Engineer: The target is a cupin from Mycolicibacterium litorale, with this sequence: MPPAHPVSASVHVCTPTRREKPTVCARSRSTDRAHTVPMRPNSVVHAAALDLDHKPVPARQIVDGAPTTALEVLTELNGIEVGVWEMSTGGMRDLEADEVFVVLSGSARVEFADGSRALELGPGDVARIEAGAKTVWTVTETLRKVYVTG

The starting minibinder is: PSMLQAYSSELQDKMYEIADRNPNFAEILEYMQVSPRHRKLFERWLKEKGWDPDVDDEVLEEIVDALTEEEIRELAELMREFEREREERRQ

Computed backbone of the complex, before any changes:
Amino acid sequence: MPPAHPVSASVHVCTPTRREKPTVCARSRSTDRAHTVPMRPNSVVHAAALDLDHKPVPARQIVDGAPTTALEVLTELNGIEVGVWEMSTGGMRDLEADEVFVVLSGSARVEFADGSRALELGPGDVARIEAGAKTVWTVTETLRKVYVTG
Amino acid sequence: PSMLQAYSSELQDKMYEIADRNPNFAEILEYMQVSPRHRKLFERWLKEKGWDPDVDDEVLEEIVDALTEEEIRELAELMREFEREREERRQ
């Protein structure tokens, strides 16, 4: 007796036909784009010399000027991300990750919506920001920092 | 900074746009903003669904825009559970 369900065997399980709402079906992409390669063991990155790819701050986050930011992940150590972040002059509101960072260059003030004392940041400063802090960054000289976050 | 800054401005804008109209996605986005571990969880979840999260941000923008309500609810629950497990381990 033939089964009453003739089409279930024709389902392309390894093909994403039911999920092809986007026109993109390619599952393999080159992973060799810039900064996608993790740091090799026993190596160094000269963070102050990196050429960072800046992008405009989203309009909803702009407080003043036309600031840009760049973020480049360098490596991960036991779930702790280490990277480089940079912001050009201007004002940006943000929702912060849990982080510790060291300022390599630049000048900024960070104000907190909860009334915590503002930070005045310059080269060599080490700072701690708690996850979920609502902030305003006011950058007066392009600021670059190395951060760790987990 | 927000960990969404690893993504292009256009992708960030798309994610905020979805969050404005979808509370489950707003919750997902908040986790991803404050936690690189949740951002990585999002990317791992995409991989499990058959998407390559290492594609260009333009492609990722299309993928995010096409997520169904059911997929968004699933991801939000996954992120809540991941956070509960992290909190329990600190105990």

Analyst: All structures and binding changes here are computed predictions, not measurements.

Engineer: The first step mutates the binder with Y16F, K40R and D57T. Does that tend to improve or spoil binding?

Analyst: It is predicted to improve it, and all three mutations carry forward. In helix 3, Arg40 keeps lysine's salt bridge to target Glu76, and its broader charged group also reaches Glu81 and the Gly79 backbone. Phe16 lies against target Arg60 as tyrosine does, and loop residue Thr57 newly meets target Thr31. The binder repositions, forming backbone hydrogen bonds from its Ala6 and Ser8 to target Ala34 and Asp32, respectively. No single mutation can take the credit.

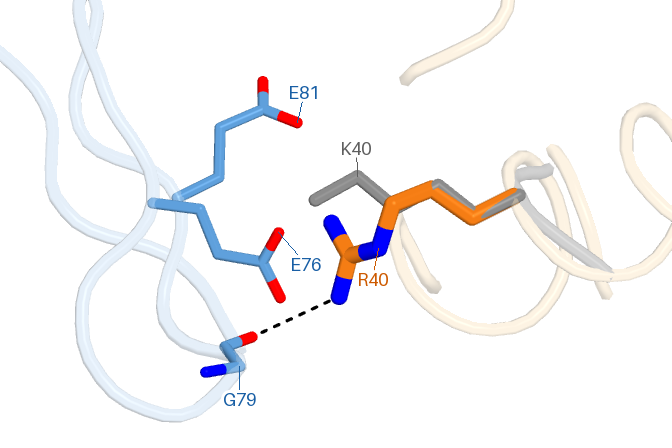
K40R near target Glu76, Gly79 and Glu81, with the old side chain gray, the new one orange and target residues blue. These views use one predicted model apiece and draw its polar contacts as dashes; the text counts only contacts that most of the models share.

Engineer: Say what A6V, L11M and W51F do to the interaction.

Analyst: Nothing notable; the modelled interaction holds, and the best design so far stands. In the binder's N-terminal loop, Val6 touches target Ala34 but lacks alanine's backbone bond to it. Met11 gives up leucine's contact with target Asp32, and neither residue at binder position 51 engages the target steadily. These losses seem tolerable together.

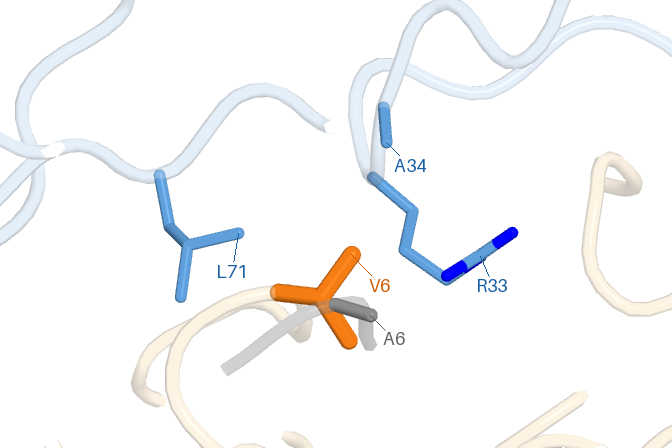
A6V beside target Arg33, Ala34 and Leu71.

Engineer: With Q12A, V34A and D56S, does the binder hold on less or more avidly than the best design so far?

Analyst: Far less avidly, by prediction, so all are dropped. Shortening Val34 in helix 2 removes its packing against target Leu95 and Glu96, while Ala12 in helix 1 hardly reaches target Pro58. New hydrogen bonds, from binder Ala34 to target Asp98 and binder Ser56 to target Arg29, do not compensate. The binder shifts and loses N-terminal backbone bonds too. Lost side-chain bulk is a plausible cause.

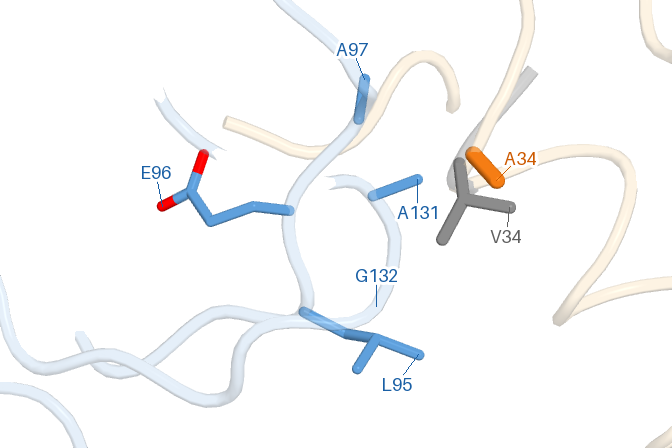
V34A among target Leu95, Glu96, Ala97, Ala131 and Gly132.

Engineer: Does E61K tend to improve or spoil binding?

Analyst: It seems to do neither in the prediction, and is not kept. Glu61 in helix 4 only grazes target Asp32. Lysine might be expected to pair with that acid, but it makes a backbone hydrogen bond and no salt bridge.

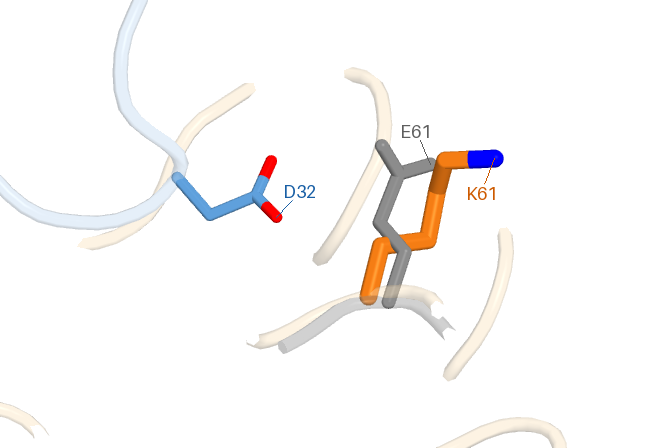
E61K near target Asp32.

Engineer: What does D20M do to the interaction?

Analyst: It loosens the predicted interaction and is discarded. Asp20 in helix 1 forms a salt bridge with target Arg60, which uncharged methionine cannot replace. Binder Asp13 takes up Arg60 instead, and binder Gln12 leaves target Pro58. This lone mutation suggests that the acid is better placed at position 20.

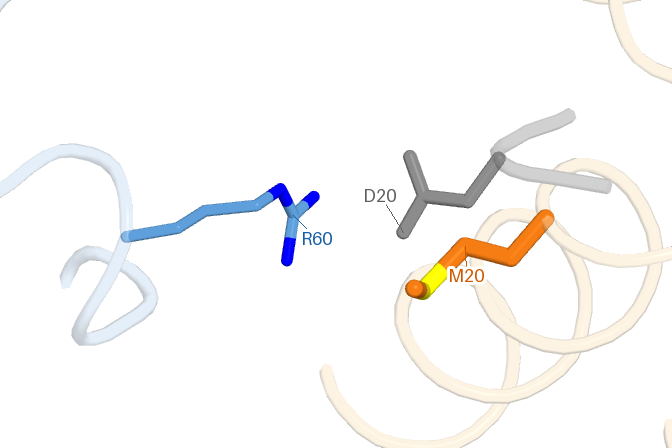
D20M near target Arg60.

Engineer: Does a variant with S2M, Y7F and E71D bind less or more avidly?

Analyst: Much less avidly in the model, so none stays. Binder Ser2 makes backbone hydrogen bonds with target Asp94 and Leu95. Met2 instead lies against target Leu71, Trp85 and Tyr147, and binder Pro1 loses target Trp85 and Ala97. Phe7 keeps target Arg33 but leaves Asp32, its backbone bonding to target Lys55. Binder residue 71 makes no lasting contact either way. Displacement of the N-terminal loop probably outweighs the new hydrophobic packing.

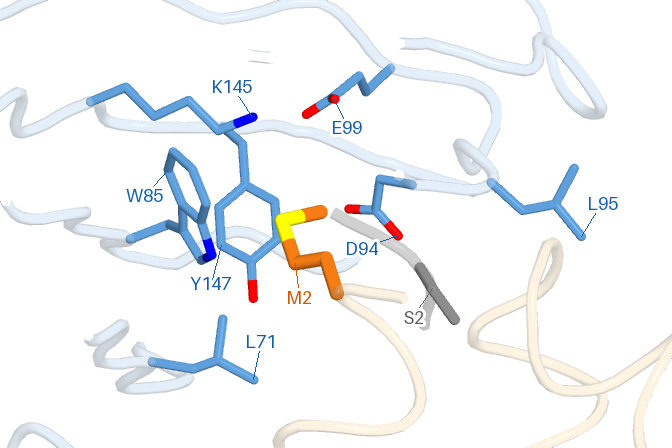
S2M with target Leu71, Trp85, Asp94, Leu95 and Tyr147.

Engineer: Do R39Y, A66S and E71D improve or spoil binding?

Analyst: Neither, as computed, and the best design so far is unchanged. Tyr39 in helix 3 forfeits arginine's salt bridge to target Glu81, while Ser66 in helix 4 adds hydrogen bonding to target Arg19. These may offset each other. Binder Asp71 again makes no contact, and its tolerance here points to the N-terminal mutations as the previous step's problem.

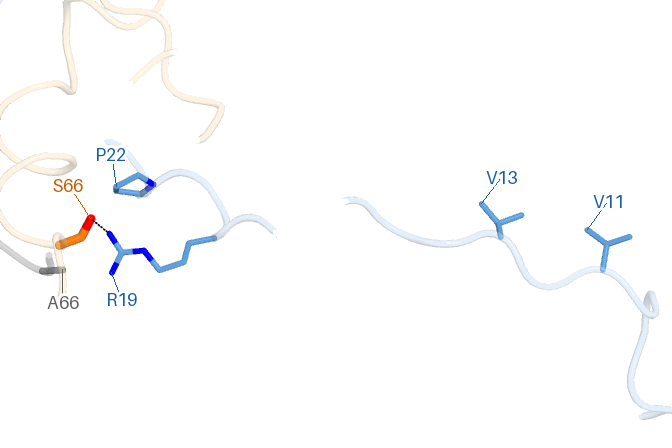
A66S near target Arg19 and Pro22.

Engineer: Say what R37H does to the interaction.

Analyst: The predicted interaction holds, and the mutation is not adopted. Like arginine, His37 in helix 3 rests against target Gly79 and Gly150 and hydrogen-bonds to the Gly150 backbone. That role apparently needs no long, charged side chain.

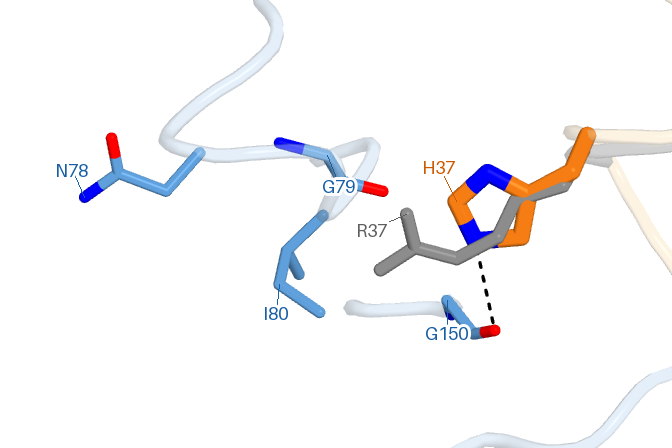
R37H beside target Gly79 and Gly150.

Engineer: Is binding less or more avid with A6F, Q33E and L60V?

Analyst: Less avid, the prediction says, so they are set aside. Binder Phe6 contacts target Arg33 and Val73 but loses the backbone bond to Ala34. The shorter Val60 in helix 4 no longer reaches target Asp32, while binder Glu33 preserves glutamine's contact with target Leu95. The binder moves, and its Gln5 leaves target Leu71. The Val6 variant loses the same backbone bond without a penalty, so that alone is unlikely to explain this.

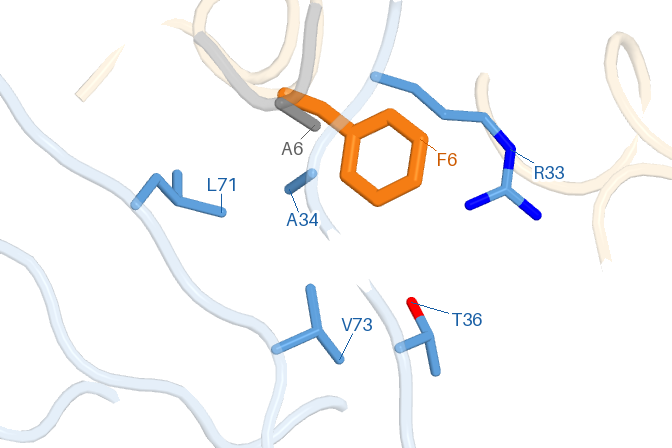
A6F among target Arg33, Ala34, Leu71 and Val73.

Engineer: Does W51Y tend to improve or spoil binding?

Analyst: It is expected to do neither, so Trp51 stays. Neither aromatic residue in this binder loop holds on to the target, and small losses around binder Gln5 and Val34 have no evident cost.

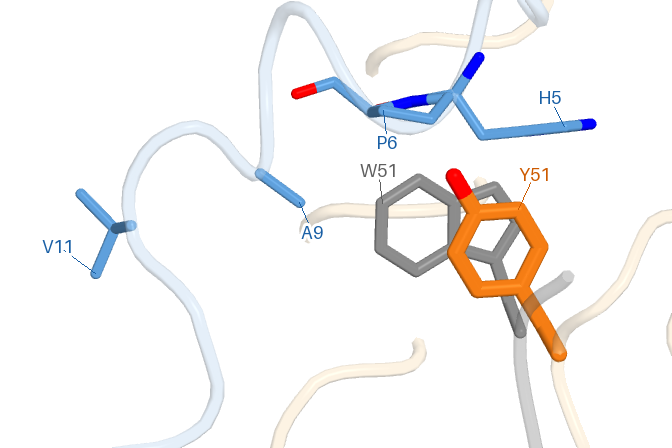
W51Y with target His5, Pro6, Ala9 and Val11.

Engineer: What does A6H do to the interaction?

Analyst: It tightens the modelled interaction and joins the best design so far. Binder His6 keeps the backbone bond to target Ala34, fits against target Leu71 and hydrogen-bonds to target Glu81. Its ring offers both a packing surface and polar nitrogens, which probably suits this mixed hydrophobic and acidic site. Alanine, valine and phenylalanine side chains cannot make that hydrogen bond. Some contacts elsewhere rearrange, but the gain belongs to this mutation alone.

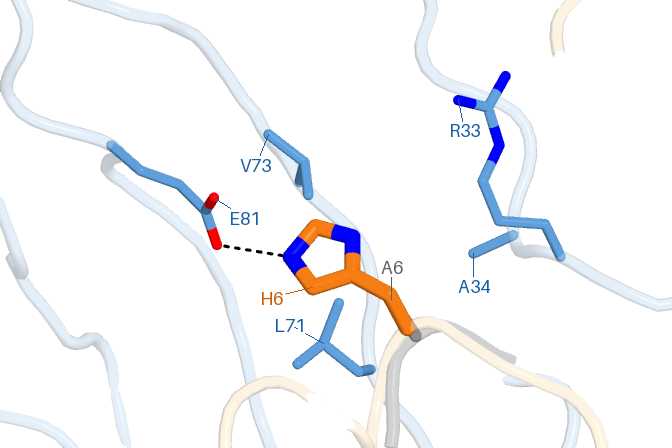
A6H with target Ala34, Leu71 and Glu81.

Engineer: With His6 in place, does W51Y bind less or more avidly?

Analyst: About equally avidly by prediction, and it is not retained. Binder Trp51 now lies against target Arg19 and Lys21. The smaller tyrosine loses both as the binder shifts, so that packing seems to contribute little.

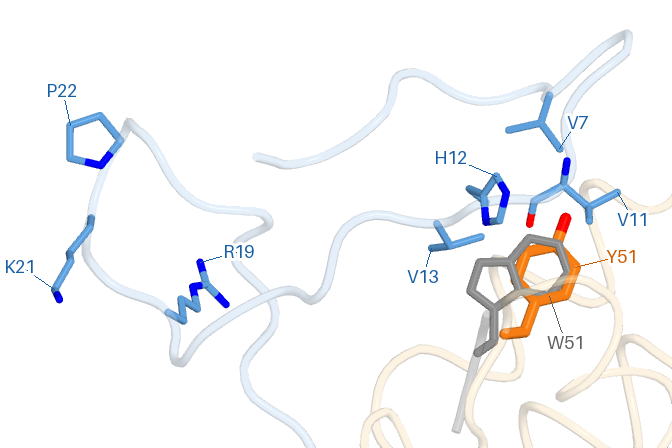
W51Y near target Arg19, Lys21 and Pro22.

Engineer: Does D13S improve or spoil binding?

Analyst: Neither in the model, so Asp13 remains. Both side chains in helix 1 merely brush target Pro58. Unlike binder Asp20, this acid has no salt bridge to lose here.

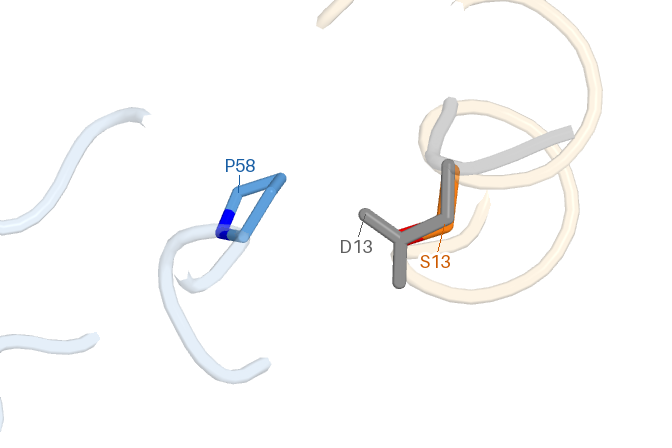
D13S near target Pro58.

Engineer: Say what E58R does to the interaction.

Analyst: Nothing notable is predicted, and it is left out. Binder loop residue Glu58 only skims target Arg29, Thr31 and Asp32, and arginine only skims Arg29. The binder resettles and its Glu43 and Asp54 lose contacts with target Arg33, apparently without much cost.

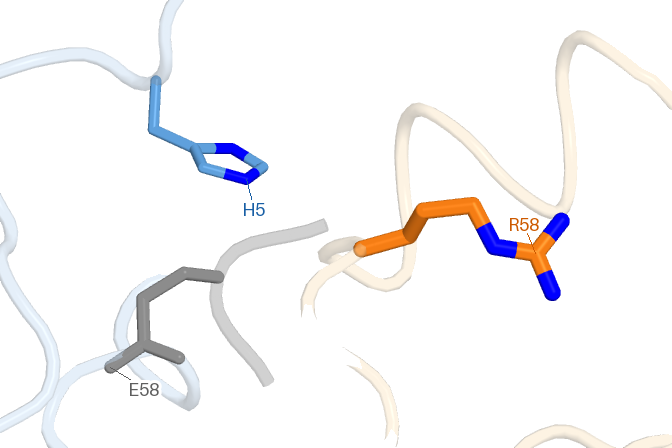
E58R with target His5.

Engineer: Does a variant with Y7K, D56E and E71G bind less or more avidly?

Analyst: Far less avidly, as modelled, so all are rejected. Binder Lys7 loses tyrosine's packing against target Arg33, perhaps because a positive charge suits that neighbor poorly. Glu56 trades aspartate's salt bridge with target Lys21 for contact with target Arg29. Gly71 loses the salt bridge that Glu71 now makes with target Arg19, and may weaken helix 5. Binder Gln5 also pulls away from target Thr69, Leu71 and Trp85. The blame cannot be divided among the mutations.

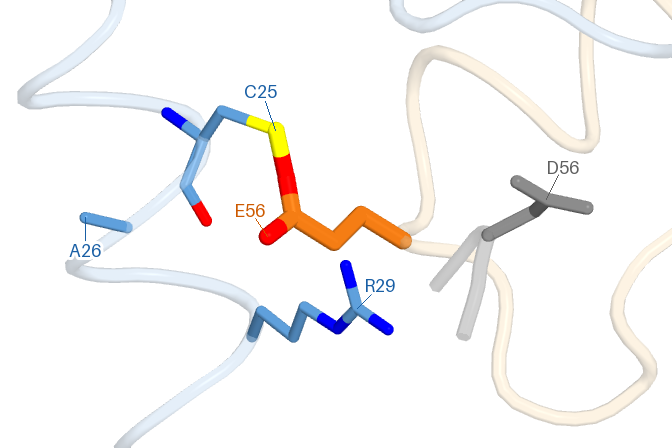
D56E near target Cys25, Ala26 and Arg29.

Engineer: Which design is best overall?

Analyst: The one carrying A6H, Y16F, K40R and D57T, with a confidently modelled interface and better predicted binding than the start: PSMLQHYSSELQDKMFEIADRNPNFAEILEYMQVSPRHRRLFERWLKEKGWDPDVDTEVLEEIVDALTEEEIRELAELMREFEREREERRQ

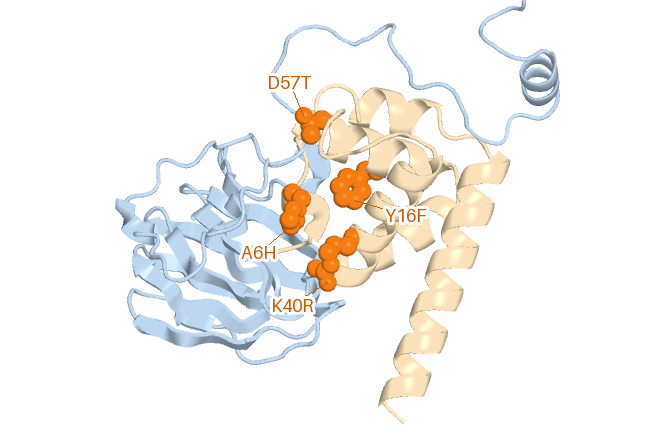
The final complex, with the target pale blue, the binder pale orange and side chains that differ from the start as orange spheres.

Engineer: What does this target want from a binder?

Analyst: The predictions favor a well-seated N-terminal loop. Binder Pro1, Ser2 and Ser8 pair through their backbones with target Ala97, Leu95 and Asp32, respectively, while Gln5 lies against target Thr69, Leu71 and Trp85. Position 6 does best with histidine's polar ring, reaching target Leu71 and Glu81. Position 20 wants an acid for target Arg60.

Evidence from combined mutations also favors an aromatic residue at 7 against target Arg33, enough bulk at 12 and 34 to reach target Pro58 and Leu95, and Phe16, Arg40 and Thr57 as a set. Binder positions 13, 37, 51, 58 and 61 tolerate the replacements tried.

Avoid removing the charge at 20, and be wary of bulk at 2 or trimming 12 and 34. Above all, avoid disturbing the N-terminal loop: every large predicted loss comes with that loop shedding contacts and the backbone of binder residue 7 bonding to target Lys55.